Side-chain swaps in a nanobody against a RelE/ParE family toxin

The target was a type II toxin-antitoxin system RelE/ParE family toxin from Sphingomonadaceae.

Target sequence: MYQVTFYETNGGNEVVLDFLRSLPHSDRKIVGEDLKALQFGYPLGMPLCRHLRSQIWELRSSLPSKREVRLLFFFHGASQQIIVLHGFIKTSRTTPKSDIDLAERRKKEFQ

Starting nanobody, numbered sequentially along the chain: DVQLVESGGGLVQPGGSLRLSCAASESVLSSRYMAWYRQGPGEQRELVAVILLSGSTNYADSVKGRFTISRDNAKNMVYLLMSNLRPEDTAVYYCNRLPPGPWGQGTQVTVSS

Computed backbone of the complex, before any changes:
């Protein structure tokens, strides 16, 4: 089973956890269940996961509030961790370049 | 008090087909995810197929195009239709929710080469 780790800035700011805490309780519960499915080996691919680029995956949660949450993550094989790099509310059909770029910058800190 | 009973396994030739059945309690079947797992000789249990309450499905790459998971809520059943079976599909097959609760006995599938 993979462990889930949430990215924190160099100053210790819990930027991903704070995003998740900003969600209503019922929405946050669904995101947590989807993360647990990944931990227990949910097969990668649609509808839950999509590969973007640079080994970065997108977790795709549809929420009771009708909002859609995206969590950008990668597998850190050396530590057997799922590292969640960035979270956002989907507002367009494609993942914005700025969100992908941010996740890529954060991922490089683990190389 | 959660109960899962797998059935439908057996000995089959390569290229053959089997349909596995899982009788599960209503509480287990209300789970957001239902799944089939398998465990080959000397291997860890692995997830092979998932069905969501919505009816959406996902499969491990090793079984895509050959296995189909389905459910019948009226009968409290989950199925795994396996076709074009290969010797490497030989395993004990288990159904469960995802994440898993207590395991059933499983059902043995043996594909003889």
């Amino acid at each position: 089973m993979y462990q889930v780790t949430f990215y924190e800035t160099n100053g210790g700011n819990e930027v991903v956890l704070d995003f998740l805490r900003s969600l209503p309780h019922s929405d946050r519960k669904i995101v947590g269940e989807d993360l647990k499915a990944l931990q227990f080996g949910y097969p990668l691919g649609m509808p839950l996961c999509r590969h973007l680029r640079s080994q970065i995956w997108e977790l795709r949660s549809s929420l009771p509030s009708k909002r859609e949450v995206r969590l950008l993550f990668f597998f850190h094989g050396a530590s057997q961790q799922i590292i969640v790099l960035h979270g956002f509310i989907k507002t367009s059909r494609t993942t914005p370049k700025s969100d992908i770029d941010l996740a890529e910058r954060r991922k490089k800190e683990f190389q | 008090d959660v109960q899962l009973v797998e059935s439908g396994g057996g000995l089959v030739q390569p290229g053959g087909s089997l349909r596995l059945s899982c009788a599960a309690s209503e509480s287990v079947l209300s789970s957001r995810y239902m799944a089939w797992y398998r465990q080959g000789p000397g291997e860890q249990r692995e997830l092979v197929a998932v069905i969501l309450l919505s009816g959406s499905t996902n499969y491990a790459d090793s079984v895509k195009g050959r296995f189909t998971i389905s459910r019948d809520n009226a009968k409290n059943m989950v199925y795994l239709l396996m076709s074009n079976l290969r010797p490497e599909d030989t395993a004990v097959y288990y159904c469960n929710r995802l994440p898993p609760g207590p395991w059933g006995q499983g059902t043995q599938v043996t594909v003889s080469s």

Every structure and every effect on binding described here was predicted by computer, and none was measured.

Trial 1 applied Y33D/Y59F/L98I to the starting design, the first reference. The binder's Tyr33 had hydrogen-bonded to target Asp34 and rested on Ala37 and Tyr42. Its Tyr59 had grazed target Pro43, and its Leu98 had lain against target Ala37, Phe40 and Tyr42. With these swaps, predicted binding suffered greatly, and no reliable complex emerged. An aspartate facing Asp34 may have been repelled, although no swap was tested alone.

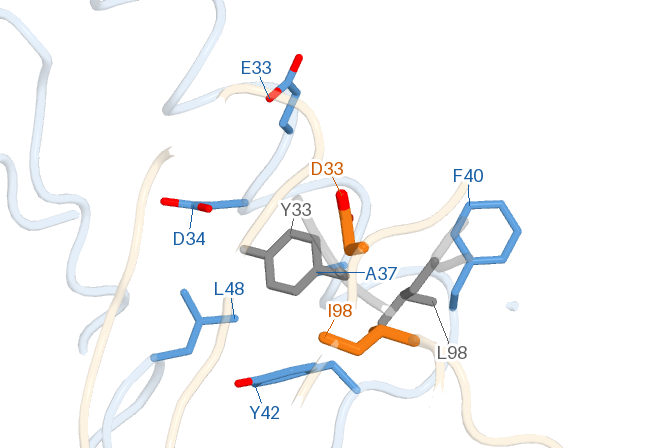
Y33D and L98I near target Asp34, Ala37 and Phe40, with old side chains gray, new ones orange and target residues blue. These views use one predicted model apiece and draw its polar contacts as dashes; the discussion ignores those that don't recur across predictions.

Trial 2, Y33N/L98R/P100F, changed the binder's Tyr33 and Leu98 again, along with Pro100, which had rested on target Phe40. This binder was a far weaker predicted hit than the reference and could not be placed with confidence. A charged arginine plausibly suited the nonpolar patch around Phe40 poorly.

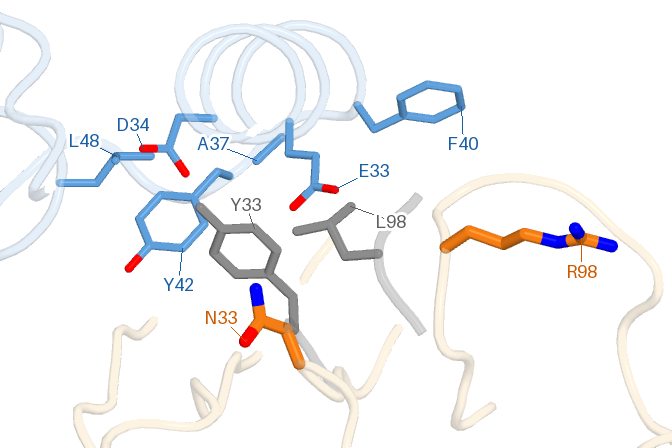
L98R and Y33N beside target Asp34, Phe40 and Tyr42.

Trial 3 made V50A/Y59R/P99R. The binder's Val50 had leaned on target Tyr42 and its Pro99 on Phe40, while its Tyr59 had only brushed Pro43. The consequence was much worse modelled binding, with no dependable pose. Shrinking the valine and replacing a rigid proline with a flexible, charged residue may each have cost nonpolar contact.

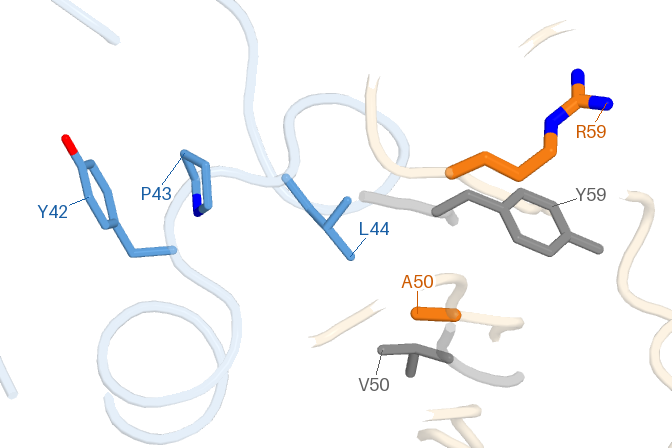
V50A and Y59R with target Tyr42, Pro43 and Leu44.

Trial 4 made L52I/S56D/N58D in the binder's CDR2 loop. Leu52 had touched target Tyr42, and Ser56 had skimmed target Pro47. Asn58 had sat against target Tyr42 and Pro43, hydrogen-bonding to the backbone of Pro43, Gly45 and Met46. For this combination, predicted binding improved, and the variant became the reference.

The new Ile52 rested on target Leu48, while Asp56 only grazed target Pro47 and Leu48. Asp58 lay against target Leu44 and Pro47 and kept the backbone bond to Met46. The binder's Tyr33 also gained packing against target Asp34. The loop's contacts had thus shifted from Tyr42 toward the target's leucines, which may have offered a better nonpolar fit. No single swap could be credited.

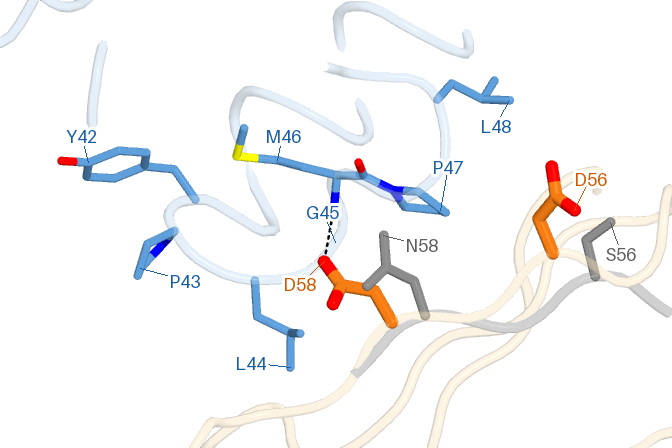
N58D and S56D along the target stretch from Tyr42 to Leu48.

Trial 5 introduced V28I/Y33H/Y59A. The binder's Val28, in CDR1, had made no lasting contact, its Tyr33 had engaged target Asp34 and Ala37, and its Tyr59 had brushed Leu44. The resulting binder was predicted to be a far weaker hit than the reference. It had no trustworthy pose, so contacts could not show which swap was responsible.

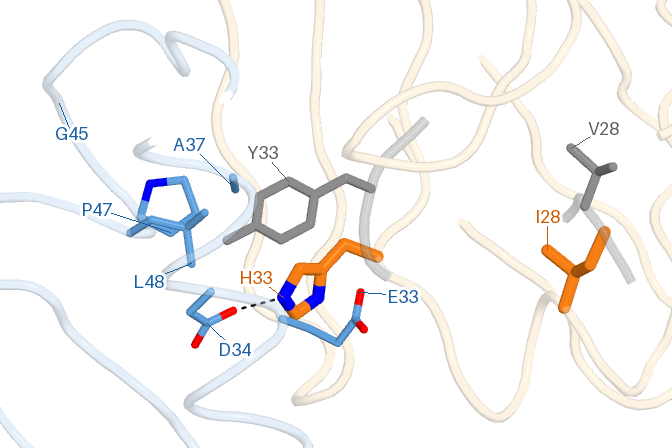
Y33H and V28I with target Glu33, Asp34, Ala37 and Leu48.

Trial 6 made R32Y/D58N/L98I. The binder's Arg32 had lain against target Ile30 and formed a salt bridge with Asp34. Its Asp58 had bonded to the target's Met46 backbone, and its Leu98 had covered Ala37 and Phe40. These swaps left computed binding much worse and the placement uncertain. Losing the salt bridge was a likely contributor, since tyrosine carries no positive charge.

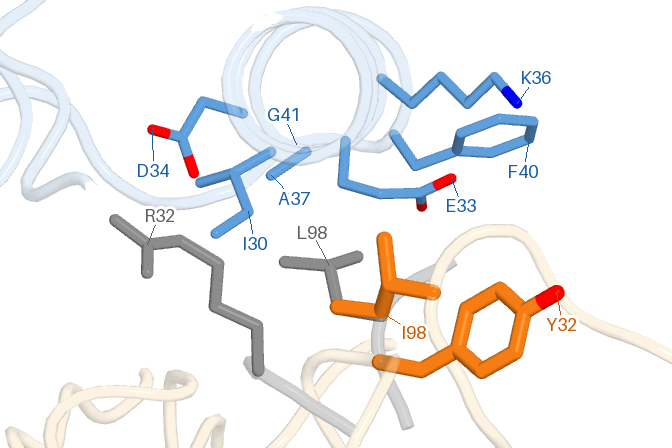
R32Y and L98I near target Ile30, Asp34, Ala37 and Phe40.

Trial 7, R32Q/I52F/D58E, replaced the binder's salt-bridging Arg32, its Ile52 on target Leu48, and its Asp58 on target Leu44 and Pro47. Here predicted binding suffered heavily, and no convincing complex formed. Neutral glutamine could not supply the charge pair, and the larger CDR2 side chains may have crowded their sites.

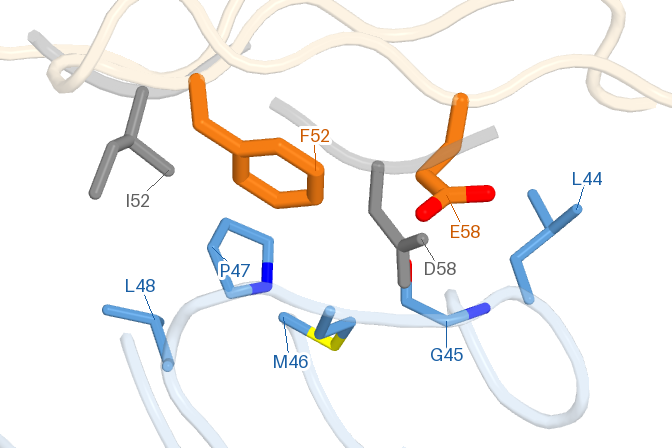
D58E and I52F beside target Leu44, Pro47 and Leu48.

Trial 8 made V50D/D56E/D58G. The binder's Val50 had rested on target Pro47, its Asp56 had grazed Pro47 and Leu48, and its Asp58 had contacted Leu44, Met46 and Pro47. This binder was a much weaker modelled hit than the reference. Asp50 only skimmed target Gly45 and Pro47, Glu56 lightly met target Pro47, Leu48 and Arg60, and Gly58 held no consistent contact. The loop had probably lost its grip, because glycine has no side chain to pack and aspartate is a poor substitute for valine against a proline ring.

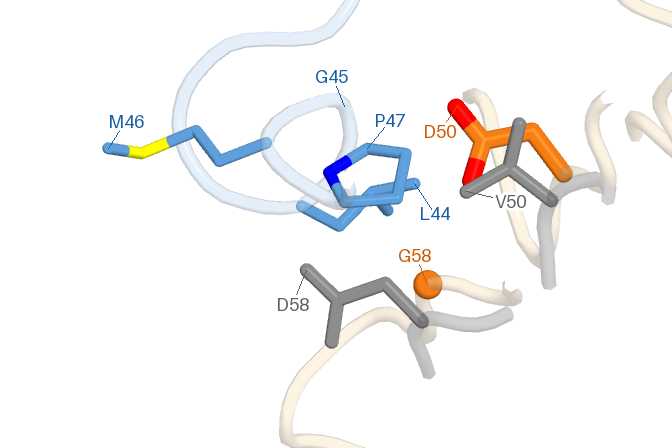
D58G and V50D with target Leu44, Gly45, Met46 and Pro47.

Trial 9 introduced Y33D/V50G/T57A. The binder's Tyr33 had bonded to target Asp34, while its Val50 and, faintly, Thr57 had touched target Pro47. What followed was a large fall in predicted binding, without a reliable pose. Like charges facing each other at Asp34, and a gap where the valine had been, were both plausible causes.

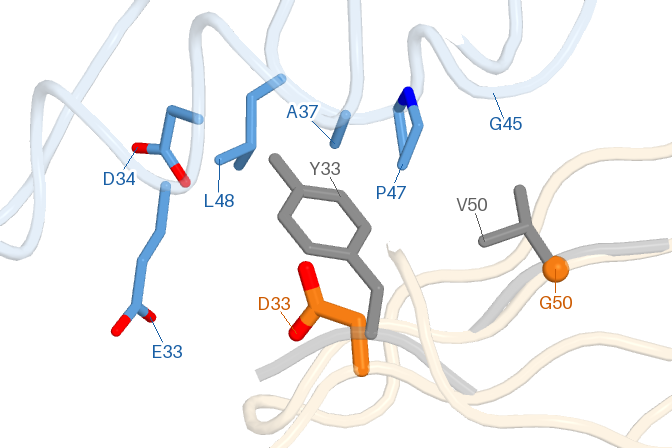
Y33D and V50G near target Asp34, Ala37 and Pro47.

Trial 10 made R32Y/Y33K/P99D. The binder's Arg32 and Tyr33 had both engaged target Asp34, and its Pro99 had sat against target Lys36 and Phe40. With this set, modelled binding suffered badly and the docking was unresolved. A positive charge at position 33 evidently did not make up for the combined loss of the arginine, the aromatic ring and the proline.

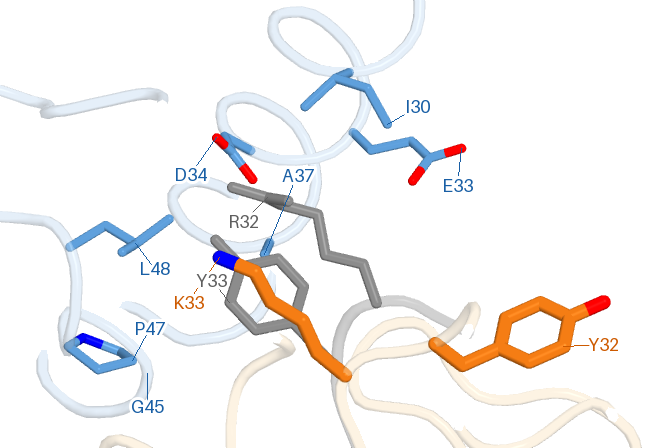
Y33K and R32Y with target Ile30, Glu33 and Asp34.

Trial 11 made V50N/D58N/Y59F. The binder's Val50 and Asp58 had shared target Pro47, with Asp58 also reaching Leu44 and Met46, and its Tyr59 had brushed Leu44. The variant was expected to be a far weaker hit than the reference and found no secure placement. A polar asparagine at the nonpolar position 50 may have hurt, though the other swaps could not be cleared.

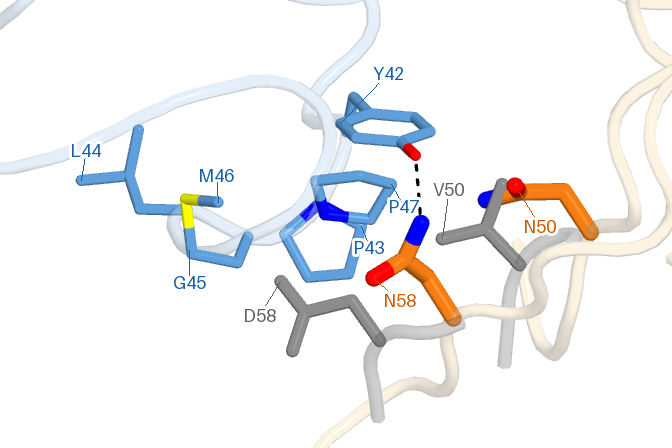
D58N and V50N along the target stretch from Tyr42 to Pro47.

Trial 12 introduced S31I/Y33H/Y59A. The binder's Ser31 had made no lasting contact, its Tyr33 had bonded to target Asp34 and touched Ala37, and its Tyr59 had grazed Leu44. The consequence was better predicted binding, and this variant became the reference.

His33 kept the hydrogen bond to target Asp34 and lay against Leu48. Ile31 still had no steady partner, and Ala59 only brushed target Leu44. Elsewhere, the binder's Arg32 gained a salt bridge to target Glu33, its Ile52 reached Pro47 and its Pro99 reached Ala37, while its Asp58 lost the backbone bond to Met46. The smaller ring may have allowed a closer fit. Yet Y33H/Y59A had fared far worse in trial 5, paired with V28I instead of S31I, and the contacts did not explain that difference.

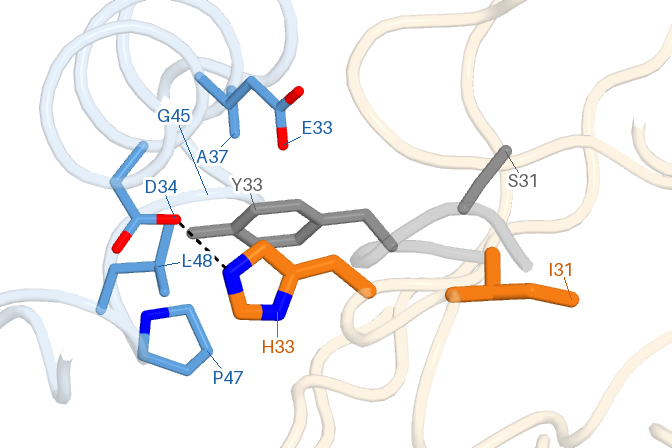
Y33H and S31I with target Glu33, Asp34, Ala37 and Leu48.

Trial 13 made I52V/L98N/P100N. The binder's Ile52 had spanned target Pro47 and Leu48, its Leu98 had covered Ala37 and Phe40, and its Pro100 had also met Phe40. In this case predicted binding suffered greatly, with no credible pose. The polar amides in CDR3 probably matched the phenyl ring poorly, and valine offered less reach.

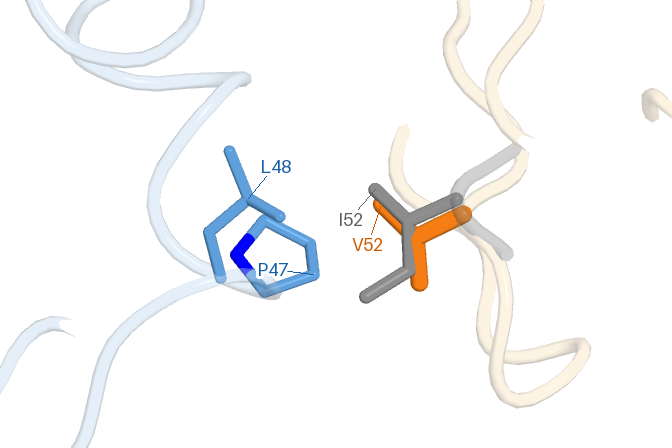
I52V beside target Pro47 and Leu48.

Trial 14, I52L/A59V/P100Q, altered the same binder Ile52, together with Ala59 at the edge of target Leu44 and Pro100 on target Phe40. This binder was a far weaker computed hit than the reference, and its position was uncertain. Losing the proline ring may have mattered, as may the different branching of leucine.

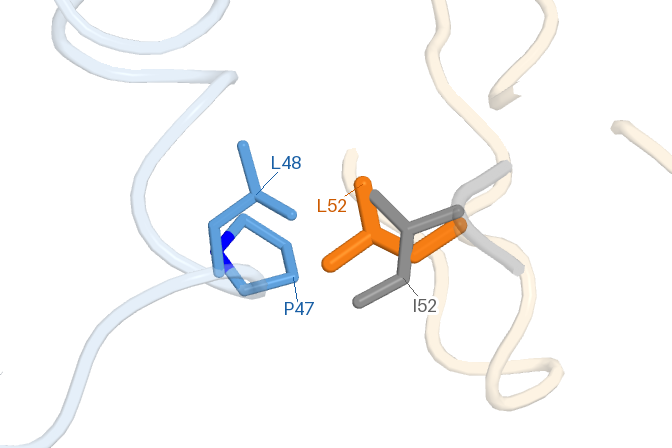
I52L beside target Pro47 and Leu48.

Trial 15 made R32I/L98F/P99V. The binder's Arg32 had bridged target Glu33 and Asp34, its Leu98 had touched Ala37 and Phe40, and its Pro99 had rested on Lys36 and Ala37. These swaps sharply worsened predicted binding and left no dependable complex. Isoleucine could pair with neither acid, and the CDR3 replacements, though nonpolar, may have fitted less snugly.

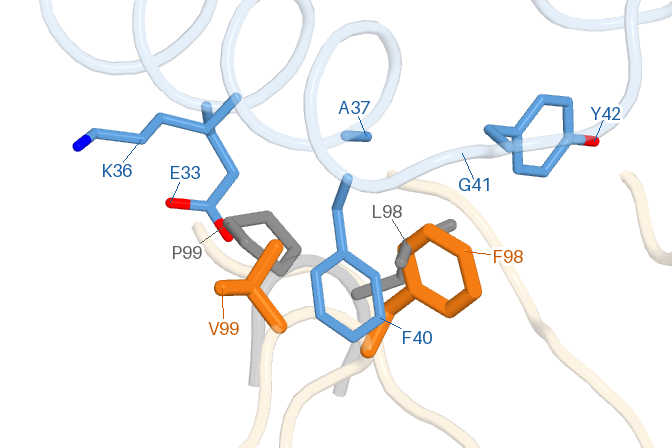
L98F and P99V near target Lys36, Ala37 and Phe40.

Trial 16 made D56V/P99V/P100L. The binder's Asp56 had skimmed target Pro47, and its two prolines had between them covered target Lys36, Ala37 and Phe40. For these swaps, modelled binding suffered severely, with no reliable placement. Proline restricts the backbone, so removing both may have loosened CDR3.

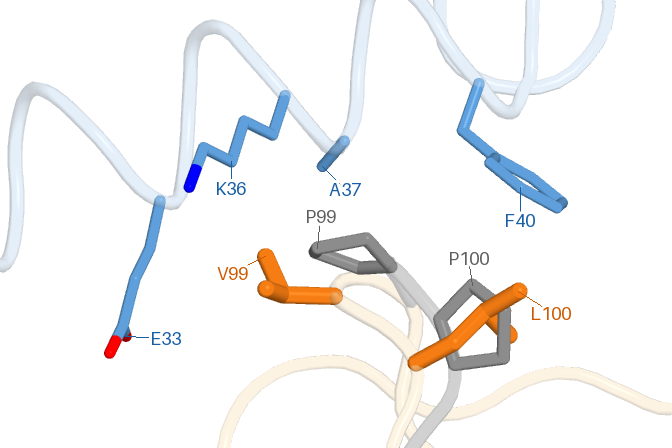
P99V and P100L with target Lys36, Ala37 and Phe40.

The best design was that of trial 12, carrying S31I/Y33H/L52I/S56D/N58D/Y59A. It was predicted to bind far better than the start, with moderate confidence in its interface.

Final sequence: DVQLVESGGGLVQPGGSLRLSCAASESVLSIRHMAWYRQGPGEQRELVAVIILSGDTDAADSVKGRFTISRDNAKNMVYLLMSNLRPEDTAVYYCNRLPPGPWGQGTQVTVSS

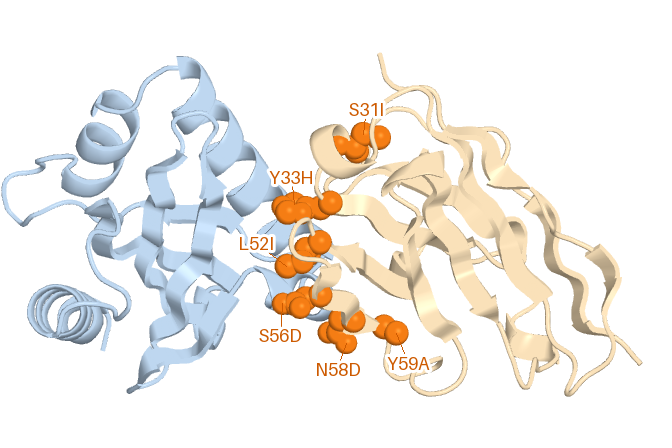
The final complex, with the target pale blue, the binder pale orange and side chains that differ from the start as orange spheres.

Because swaps always came in groups, the preferences at single positions remained inferences. Against the target's acidic Glu33 and Asp34, the predictions favored a positive arginine at binder position 32 and a hydrogen-bonding ring at 33, either tyrosine or, in a suitable context, histidine. Against target Lys36, Ala37 and Phe40, they favored the nonpolar, partly rigid run of binder Leu98, Pro99 and Pro100. Against target Gly41, Leu44, Pro47 and Leu48, they favored the binder's aliphatic Leu47, Val50 and Ile52, with Asp58 alongside. They disfavored combinations that removed Arg32, put aspartate or lysine at 33, made position 50 smaller or polar, replaced Asp58, or changed any of positions 98 to 100, even to another nonpolar residue.